A nanobody against a bacterial 2'-5' RNA ligase

A threonine sitting where a loop runs into a helix is the landmark of this site on a bacterial 2'-5' RNA ligase. The starting nanobody lays its framework along that helix and runs CDR3 beside a neighbouring strand.

Target sequence: MRKLLNELRNDLSLICPTHIQRPEEVFFPHITLVPEQSLYGVPWGPRIACISIKLWSRYAGTLEILRLGYEVEQRLYAFSPFSLKLMESSLHLLKDERTRLYKLRLKALLPGRNV

Starting nanobody: QVQLQESGGGLVQAGGSLRLSCAASGGSNTSGDAAWFRQAPGKAREFAAGISADGSRTDYEDSVKGRFTISRDNAKNTMYLQMNSLKPEDTAVYYCAALYEEPGDPDEDTIIQRYWGKGTQVTVSS

Co-folded model of the target and the binder:
Amino acid sequence: MRKLLNELRNDLSLICPTHIQRPEEVFFPHITLVPEQSLYGVPWGPRIACISIKLWSRYAGTLEILRLGYEVEQRLYAFSPFSLKLMESSLHLLKDERTRLYKLRLKALLPGRNV
Amino acid sequence: QVQLQESGGGLVQAGGSLRLSCAASGGSNTSGDAAWFRQAPGKAREFAAGISADGSRTDYEDSVKGRFTISRDNAKNTMYLQMNSLKPEDTAVYYCAALYEEPGDPDEDTIIQRYWGKGTQVTVSS
Repeated sequence: MRKLLNELRNDLSLICPTHIQRPEEVFFPHITLVPEQSLYGVPWGPRIACISIKLWSRYAGTLEILRLGYEVEQRLYAFSPFSLKLMESSLHLLKDERTRLYKLRLKALLPGRNV
Repeated sequence: QVQLQESGGGLVQAGGSLRLSCAASGGSNTSGDAAWFRQAPGKAREFAAGISADGSRTDYEDSVKGRFTISRDNAKNTMYLQMNSLKPEDTAVYYCAALYEEPGDPDEDTIIQRYWGKGTQVTVSS
């Protein structure tokens, strides 16, 4: 999990500032990586980790989040060495009518401990 | 349900020009922010140009800035990409995209819907 999050942070930081979990002070745009509950395979098999990726924008309109969101998706598609699967994505204007959120939920295949 | 249809692609010699069109139909009567993406052979789809719903703001990828111009005619629900000084590296399938903010319950976040066209081929020969 920690190695996966660090590699994602390094790669996605090429797009905009990327943080693991909530940063205390934020500028827009930025990305947050939120580790979720791990999913298990069989004890001797590969493990599944769940991660939420959140892209935050305060650009007036949707052009910034459209462009940056697509760049995030392309980097995730090409991401190595971990195998990632995009499970869900959603795009919202938050209730403040100013902040736009692009949320992606991923599964990552982690190597098994004894394989 | 919004549908997007690209047109105007084709074969052109380097240094030539093409104009792409993207017509929107079948959806709400509100215009959304829109963009052109392109996908060259063996490469990922990438942003080329974008335009705000009212046409007041535009954005361009550096490789097309000064050569491509995005515009729209909201009375016709159509956006355009004027491509000048075309280069062989501009060869790609060009896709239009549109984003619509659908009003929701005041206590809920607004969902932003994304729509894609089927693409139109642009081939620039040397």

Numbering is sequential along each chain, without an antibody scheme. All structures here are predicted, and each outcome is computed from the modelled interface rather than measured. The threonine is target T62, and each variant is built on and compared with the incumbent, the best design so far.

D33L, in CDR1, reduces predicted binding. The aspartate hydrogen bonds to target T62, including its backbone, and rests against T62 and L63. Leucine keeps no stable contact. Exposed backbone amides at the start of a helix generally suit a carboxylate, which is probably why a hydrocarbon substitutes poorly.

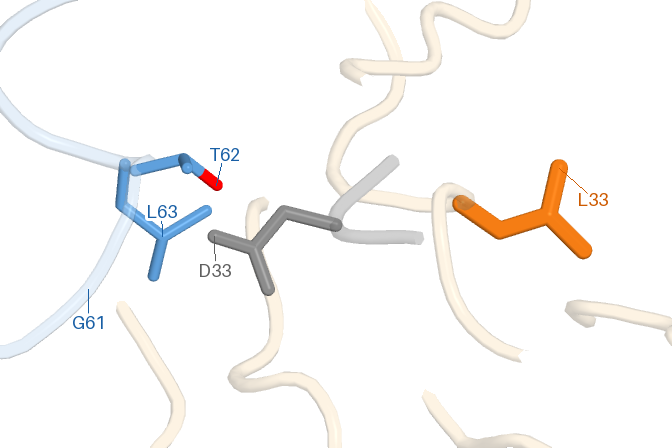
D33L beside target G61, T62 and L63, with the old side chain gray, the new one orange and target residues blue. In every panel, a dashed line is a polar contact in that particular model; the discussion ignores those that don't recur across predictions.

G50K in CDR2 with D109S in CDR3 greatly reduces predicted binding. In the incumbent, G50 only grazes target L63, while D109 lies against target H92 and L94 and hydrogen bonds to the K95 backbone. The variant cannot be placed reliably. Lysine may be too long for the space and serine too short to replace aspartate, but their effects cannot be separated.

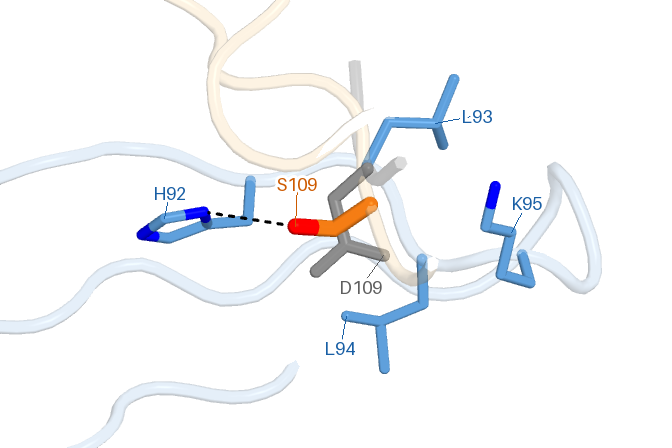
D109S with target H92, L93, L94 and K95.

With L99Y and R114T, both in CDR3, predicted binding is sharply reduced. Tyrosine keeps the leucine's contact with target L66 but loses T62. Threonine gives up everything the arginine does on the target: a salt bridge to E73, hydrogen bonds to S89 and Y102, and packing against L91 and Y102. Either mutation could be responsible.

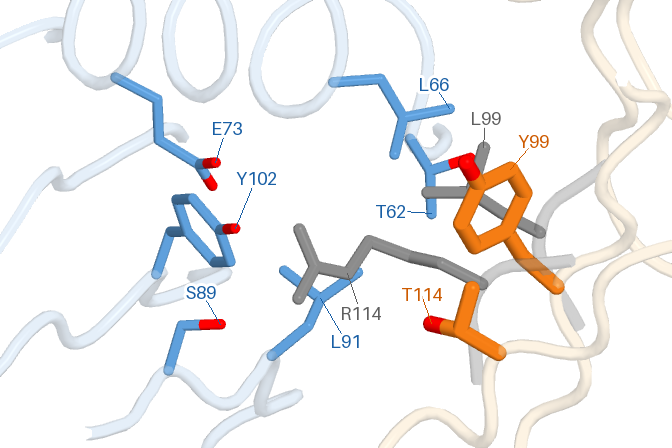
L99Y and R114T among target T62, L66, E73, S89, L91 and Y102.

R114H on its own reduces predicted binding. Histidine is shorter than arginine and mostly neutral, and it finds no lasting partner on the target. This suggests that reach and positive charge matter opposite target E73.

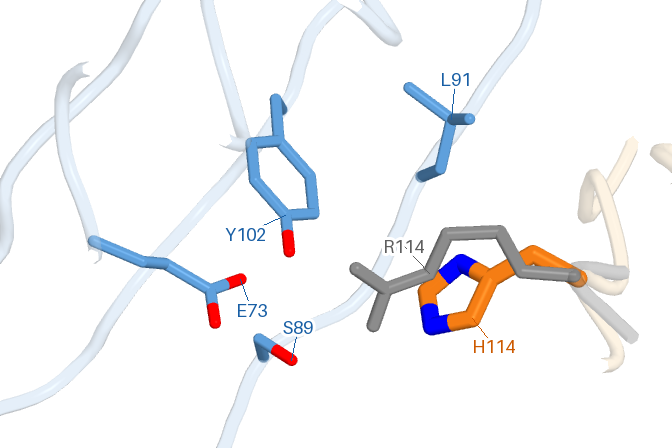
R114H with target E73, S89, L91 and Y102.

Pairing G50V with L99M leaves predicted binding reduced. Valine adds packing against target L63 and L66, while methionine, like tyrosine before it, keeps L66 and loses T62. The added hydrophobic contact does not carry the pair, though either mutation could be the costly one.

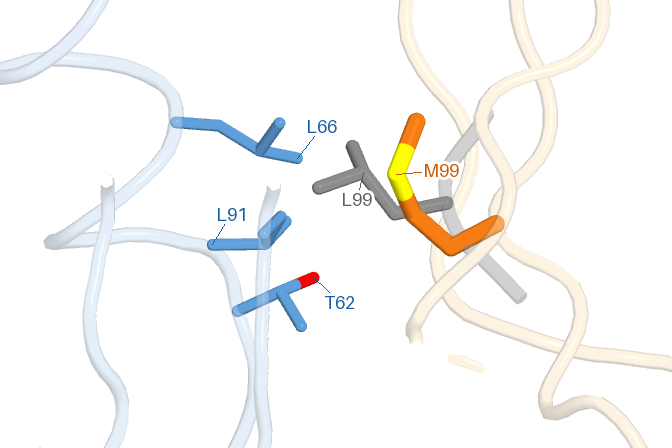
L99M near target T62, L66 and L91.

I51Y, in CDR2, reduces predicted binding by a wide margin. Both side chains merely brush target L63, so the contacts do not explain it. This position usually faces into a nanobody's core, where an aromatic ring might disturb the support for CDR2.

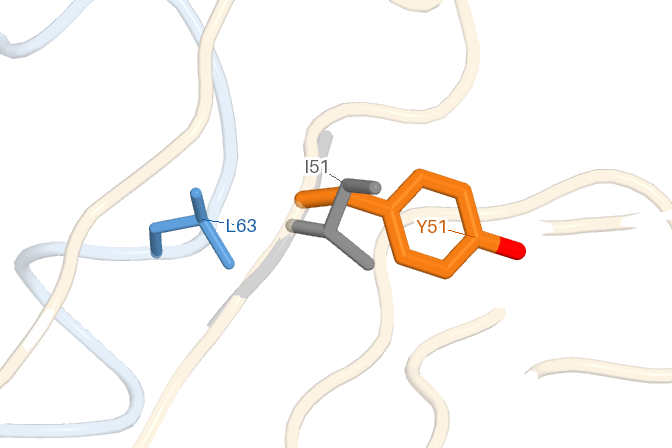
I51Y and target L63.

When CDR3 takes E101L and I112E, predicted binding is reduced. In the incumbent, E101 forms a salt bridge with target R100, and I112 nestles among target T62, L91, H92, L93 and R100, pairing its backbone with that of L91. In the variant the nanobody shifts: L101 takes over those packing partners, E112 disengages, and D109 lets go of target L94 and K95. The patch seems to prefer a hydrophobic occupant, even one from another position.

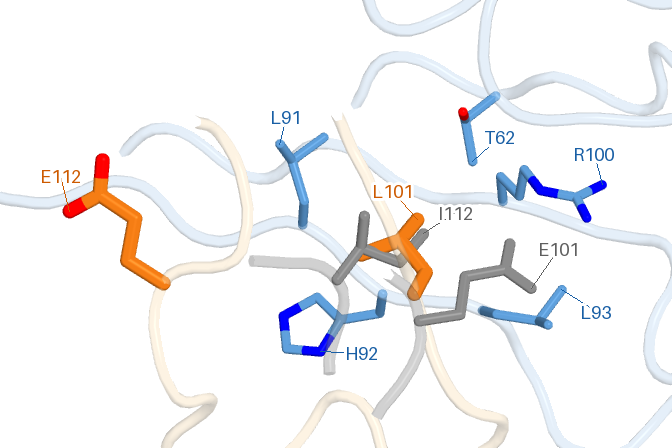
E101L and I112E with target T62, L91, H92, L93 and R100.

I112W with R114K greatly reduces predicted binding. Tryptophan keeps the backbone hydrogen bond but packs only against target L91. Lysine preserves the salt bridge to target E73 and touches L66, without the arginine's hydrogen bonds, and binder E101 loses its bridge to target R100. The indole may be too bulky for the isoleucine's place, although the lysine could share the cost.

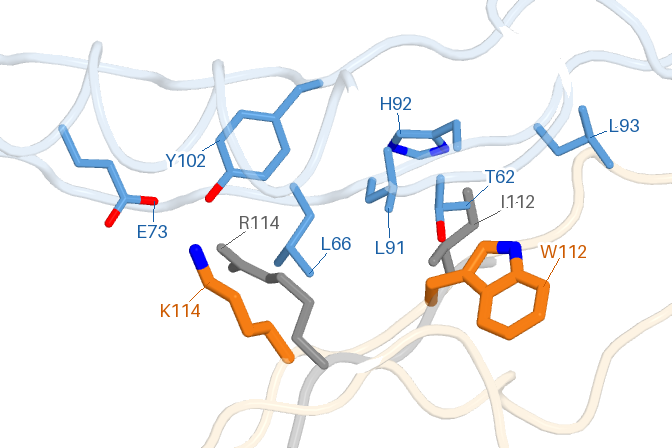
I112W and R114K among target T62, L66, E73, L91, H92, L93 and Y102.

For D33P, predicted binding is strongly reduced. No dependable bound arrangement emerges, so there are no new contacts to read. Proline cannot supply the aspartate's side-chain hydrogen bonds to target T62 and may also distort CDR1, which would explain why it fares worse than leucine.

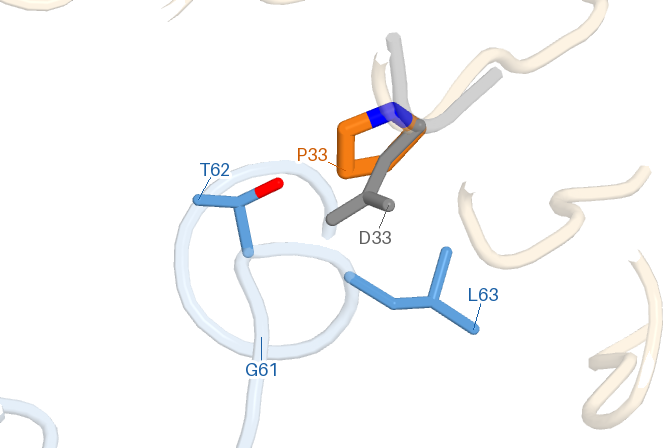
D33P beside target G61, T62 and L63.

D59E in CDR2 with I111V in CDR3 improves predicted binding. Binder D59 forms a salt bridge with target R67, whereas the longer glutamate hydrogen bonds to target Y59 in this model. Valine settles against target H92, which the isoleucine only skims, and binder R114 loses its hydrogen bond to target Y102. Neither mutation can be credited alone, and both pass into the new incumbent.

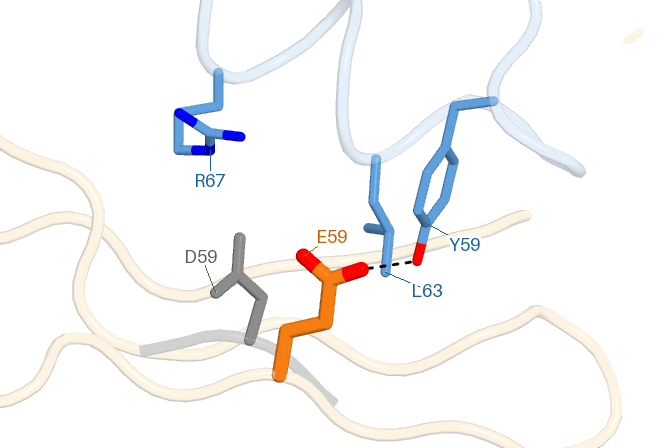
D59E with target Y59, L63 and R67.

I51W greatly reduces predicted binding. Tryptophan hardly reaches target L63, just like isoleucine, but contacts rearrange elsewhere: binder D33 loses target L63 and binder D109 loses target H92, while a few others form. As with tyrosine, an indirect effect of a large ring on the nanobody's fold is plausible.

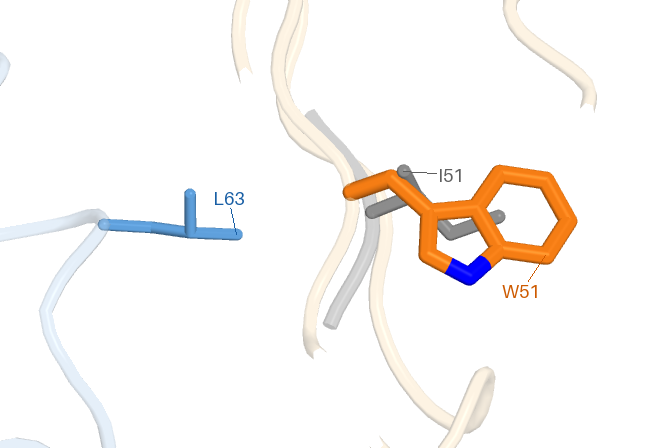
I51W and target L63.

With V111P, predicted binding is improved, and this variant becomes the incumbent. Proline lies against target H92 as valine does, so the contacts offer no explanation. Its neighbours, binder T110 and I112, make backbone hydrogen bonds to target L93 and L91, and the ring may hold that stretch in a suitable shape.

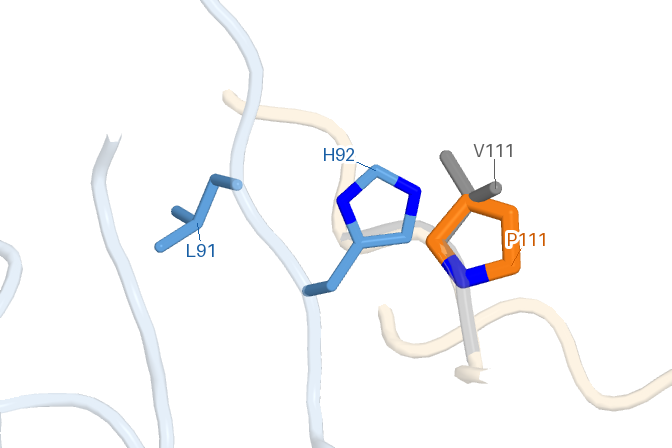
V111P beside target L91 and H92.

G32L, in CDR1, improves predicted binding and is carried forward. Neither glycine nor leucine holds a contact with the target. Next door, however, binder D33 gains packing against target G61 and a hydrogen bond to the L63 backbone, giving up one of its bonds to T62. Binder R45 gains a backbone hydrogen bond to target Y70, and binder E59 loses its bond to target Y59. Replacing a flexible glycine may help seat the aspartate at the end of the helix.

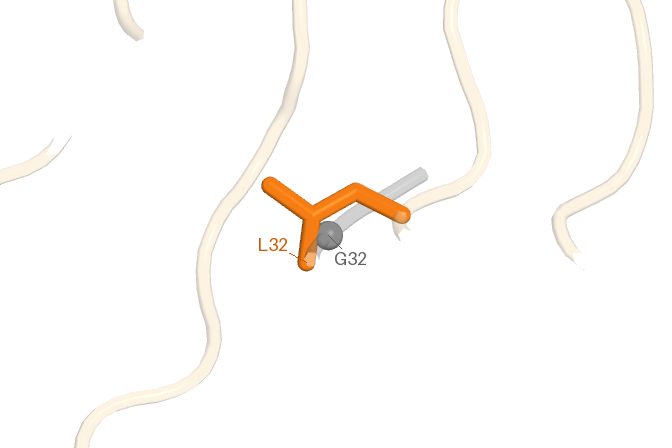
G32L, with no target residue close enough to be drawn.

P111L leaves predicted binding much reduced. Leucine still touches target H92, but binder D33 loses its packing against target G61 and T62 and its bond to the L63 backbone, while regaining one to T62. Leucine has neither proline's ring nor the beta branch of valine and isoleucine, so it may restrain CDR3 less well.

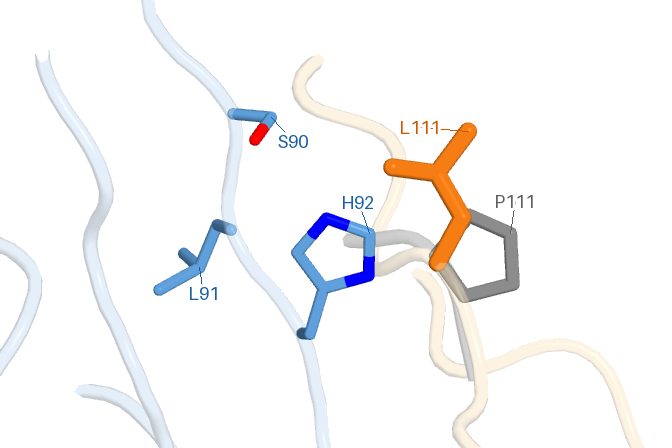
P111L near target S90, L91 and H92.

Together, E101Q and D107E in CDR3 sharply reduce predicted binding. Glutamine turns the salt bridge with target R100 into a hydrogen bond and loses contact with T62. Binder residue 107 stays at the fringe of target K95 with either side chain. The lost charge is the likelier cause, though no variant isolates it.

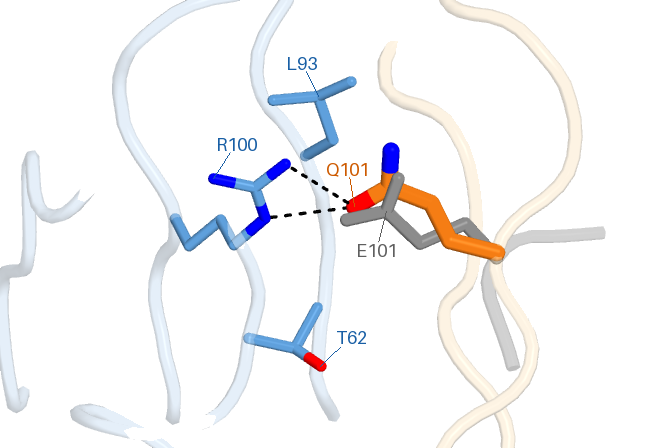
E101Q with target T62, L93 and R100.

Combining D33F with E59H greatly reduces predicted binding. In the incumbent, D33 hydrogen bonds to the backbones of target T62 and L63, and E59 touches L63 and forms a salt bridge with target R67. The variant yields no trustworthy placement. Exchanging both carboxylates for rings presumably removes those polar interactions and may crowd the helix.

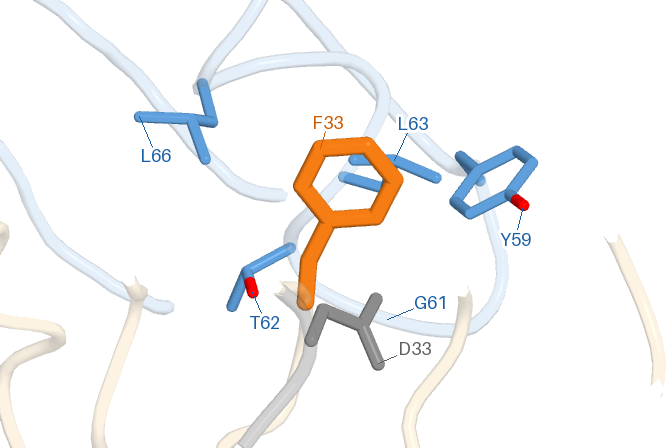
D33F, laid onto the incumbent's pose, with target Y59, G61, T62, L63 and L66.

The best design overall carries G32L, D59E and I111P, the last reached by way of valine. Its predicted binding is greatly improved over the start, and its interface is modelled with confidence.

Final nanobody: QVQLQESGGGLVQAGGSLRLSCAASGGSNTSLDAAWFRQAPGKAREFAAGISADGSRTEYEDSVKGRFTISRDNAKNTMYLQMNSLKPEDTAVYYCAALYEEPGDPDEDTPIQRYWGKGTQVTVSS

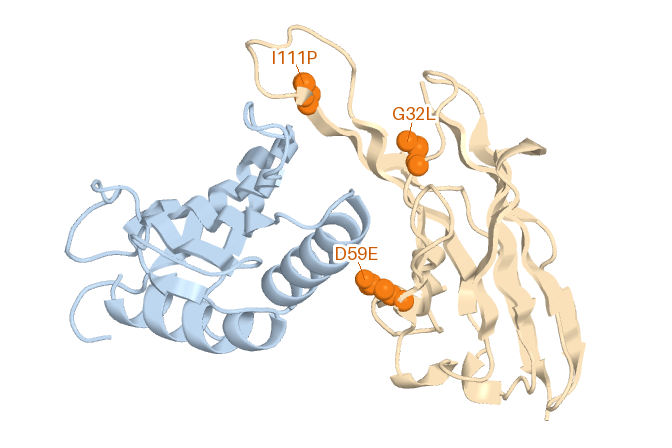
The whole final complex, with the target pale blue, the binder pale orange and side chains that differ from the start as orange spheres.

The predictions favor a binder that holds both the helix and the strand. At the start of the helix they favor aspartate at binder 33, facing the backbone of target T62 and L63, with leucine preferred to glycine at 32. Binder L99 covers target T62, I65, L66 and L91, while the untested framework aromatics F37, F47 and W116 lie along target L66, R67 and Y70. On the strand, the preferred arrangement is backbone pairing through binder 110 and 112, proline between them, isoleucine at 112 against target L91 and L93, and D109 reaching the target K95 backbone.

Around this core, the models favor complementary charges: binder E59 opposite target R67, binder E101 opposite target R100, and binder R114 opposite target E73. Single mutations argue against leucine or proline at binder 33, large aromatics at 51, leucine at 111 and histidine at 114. Paired mutations suggest, less firmly, avoiding added bulk at 50, 99 and 112, a charge at 112, and loss of the acids at 59, 101 and 109.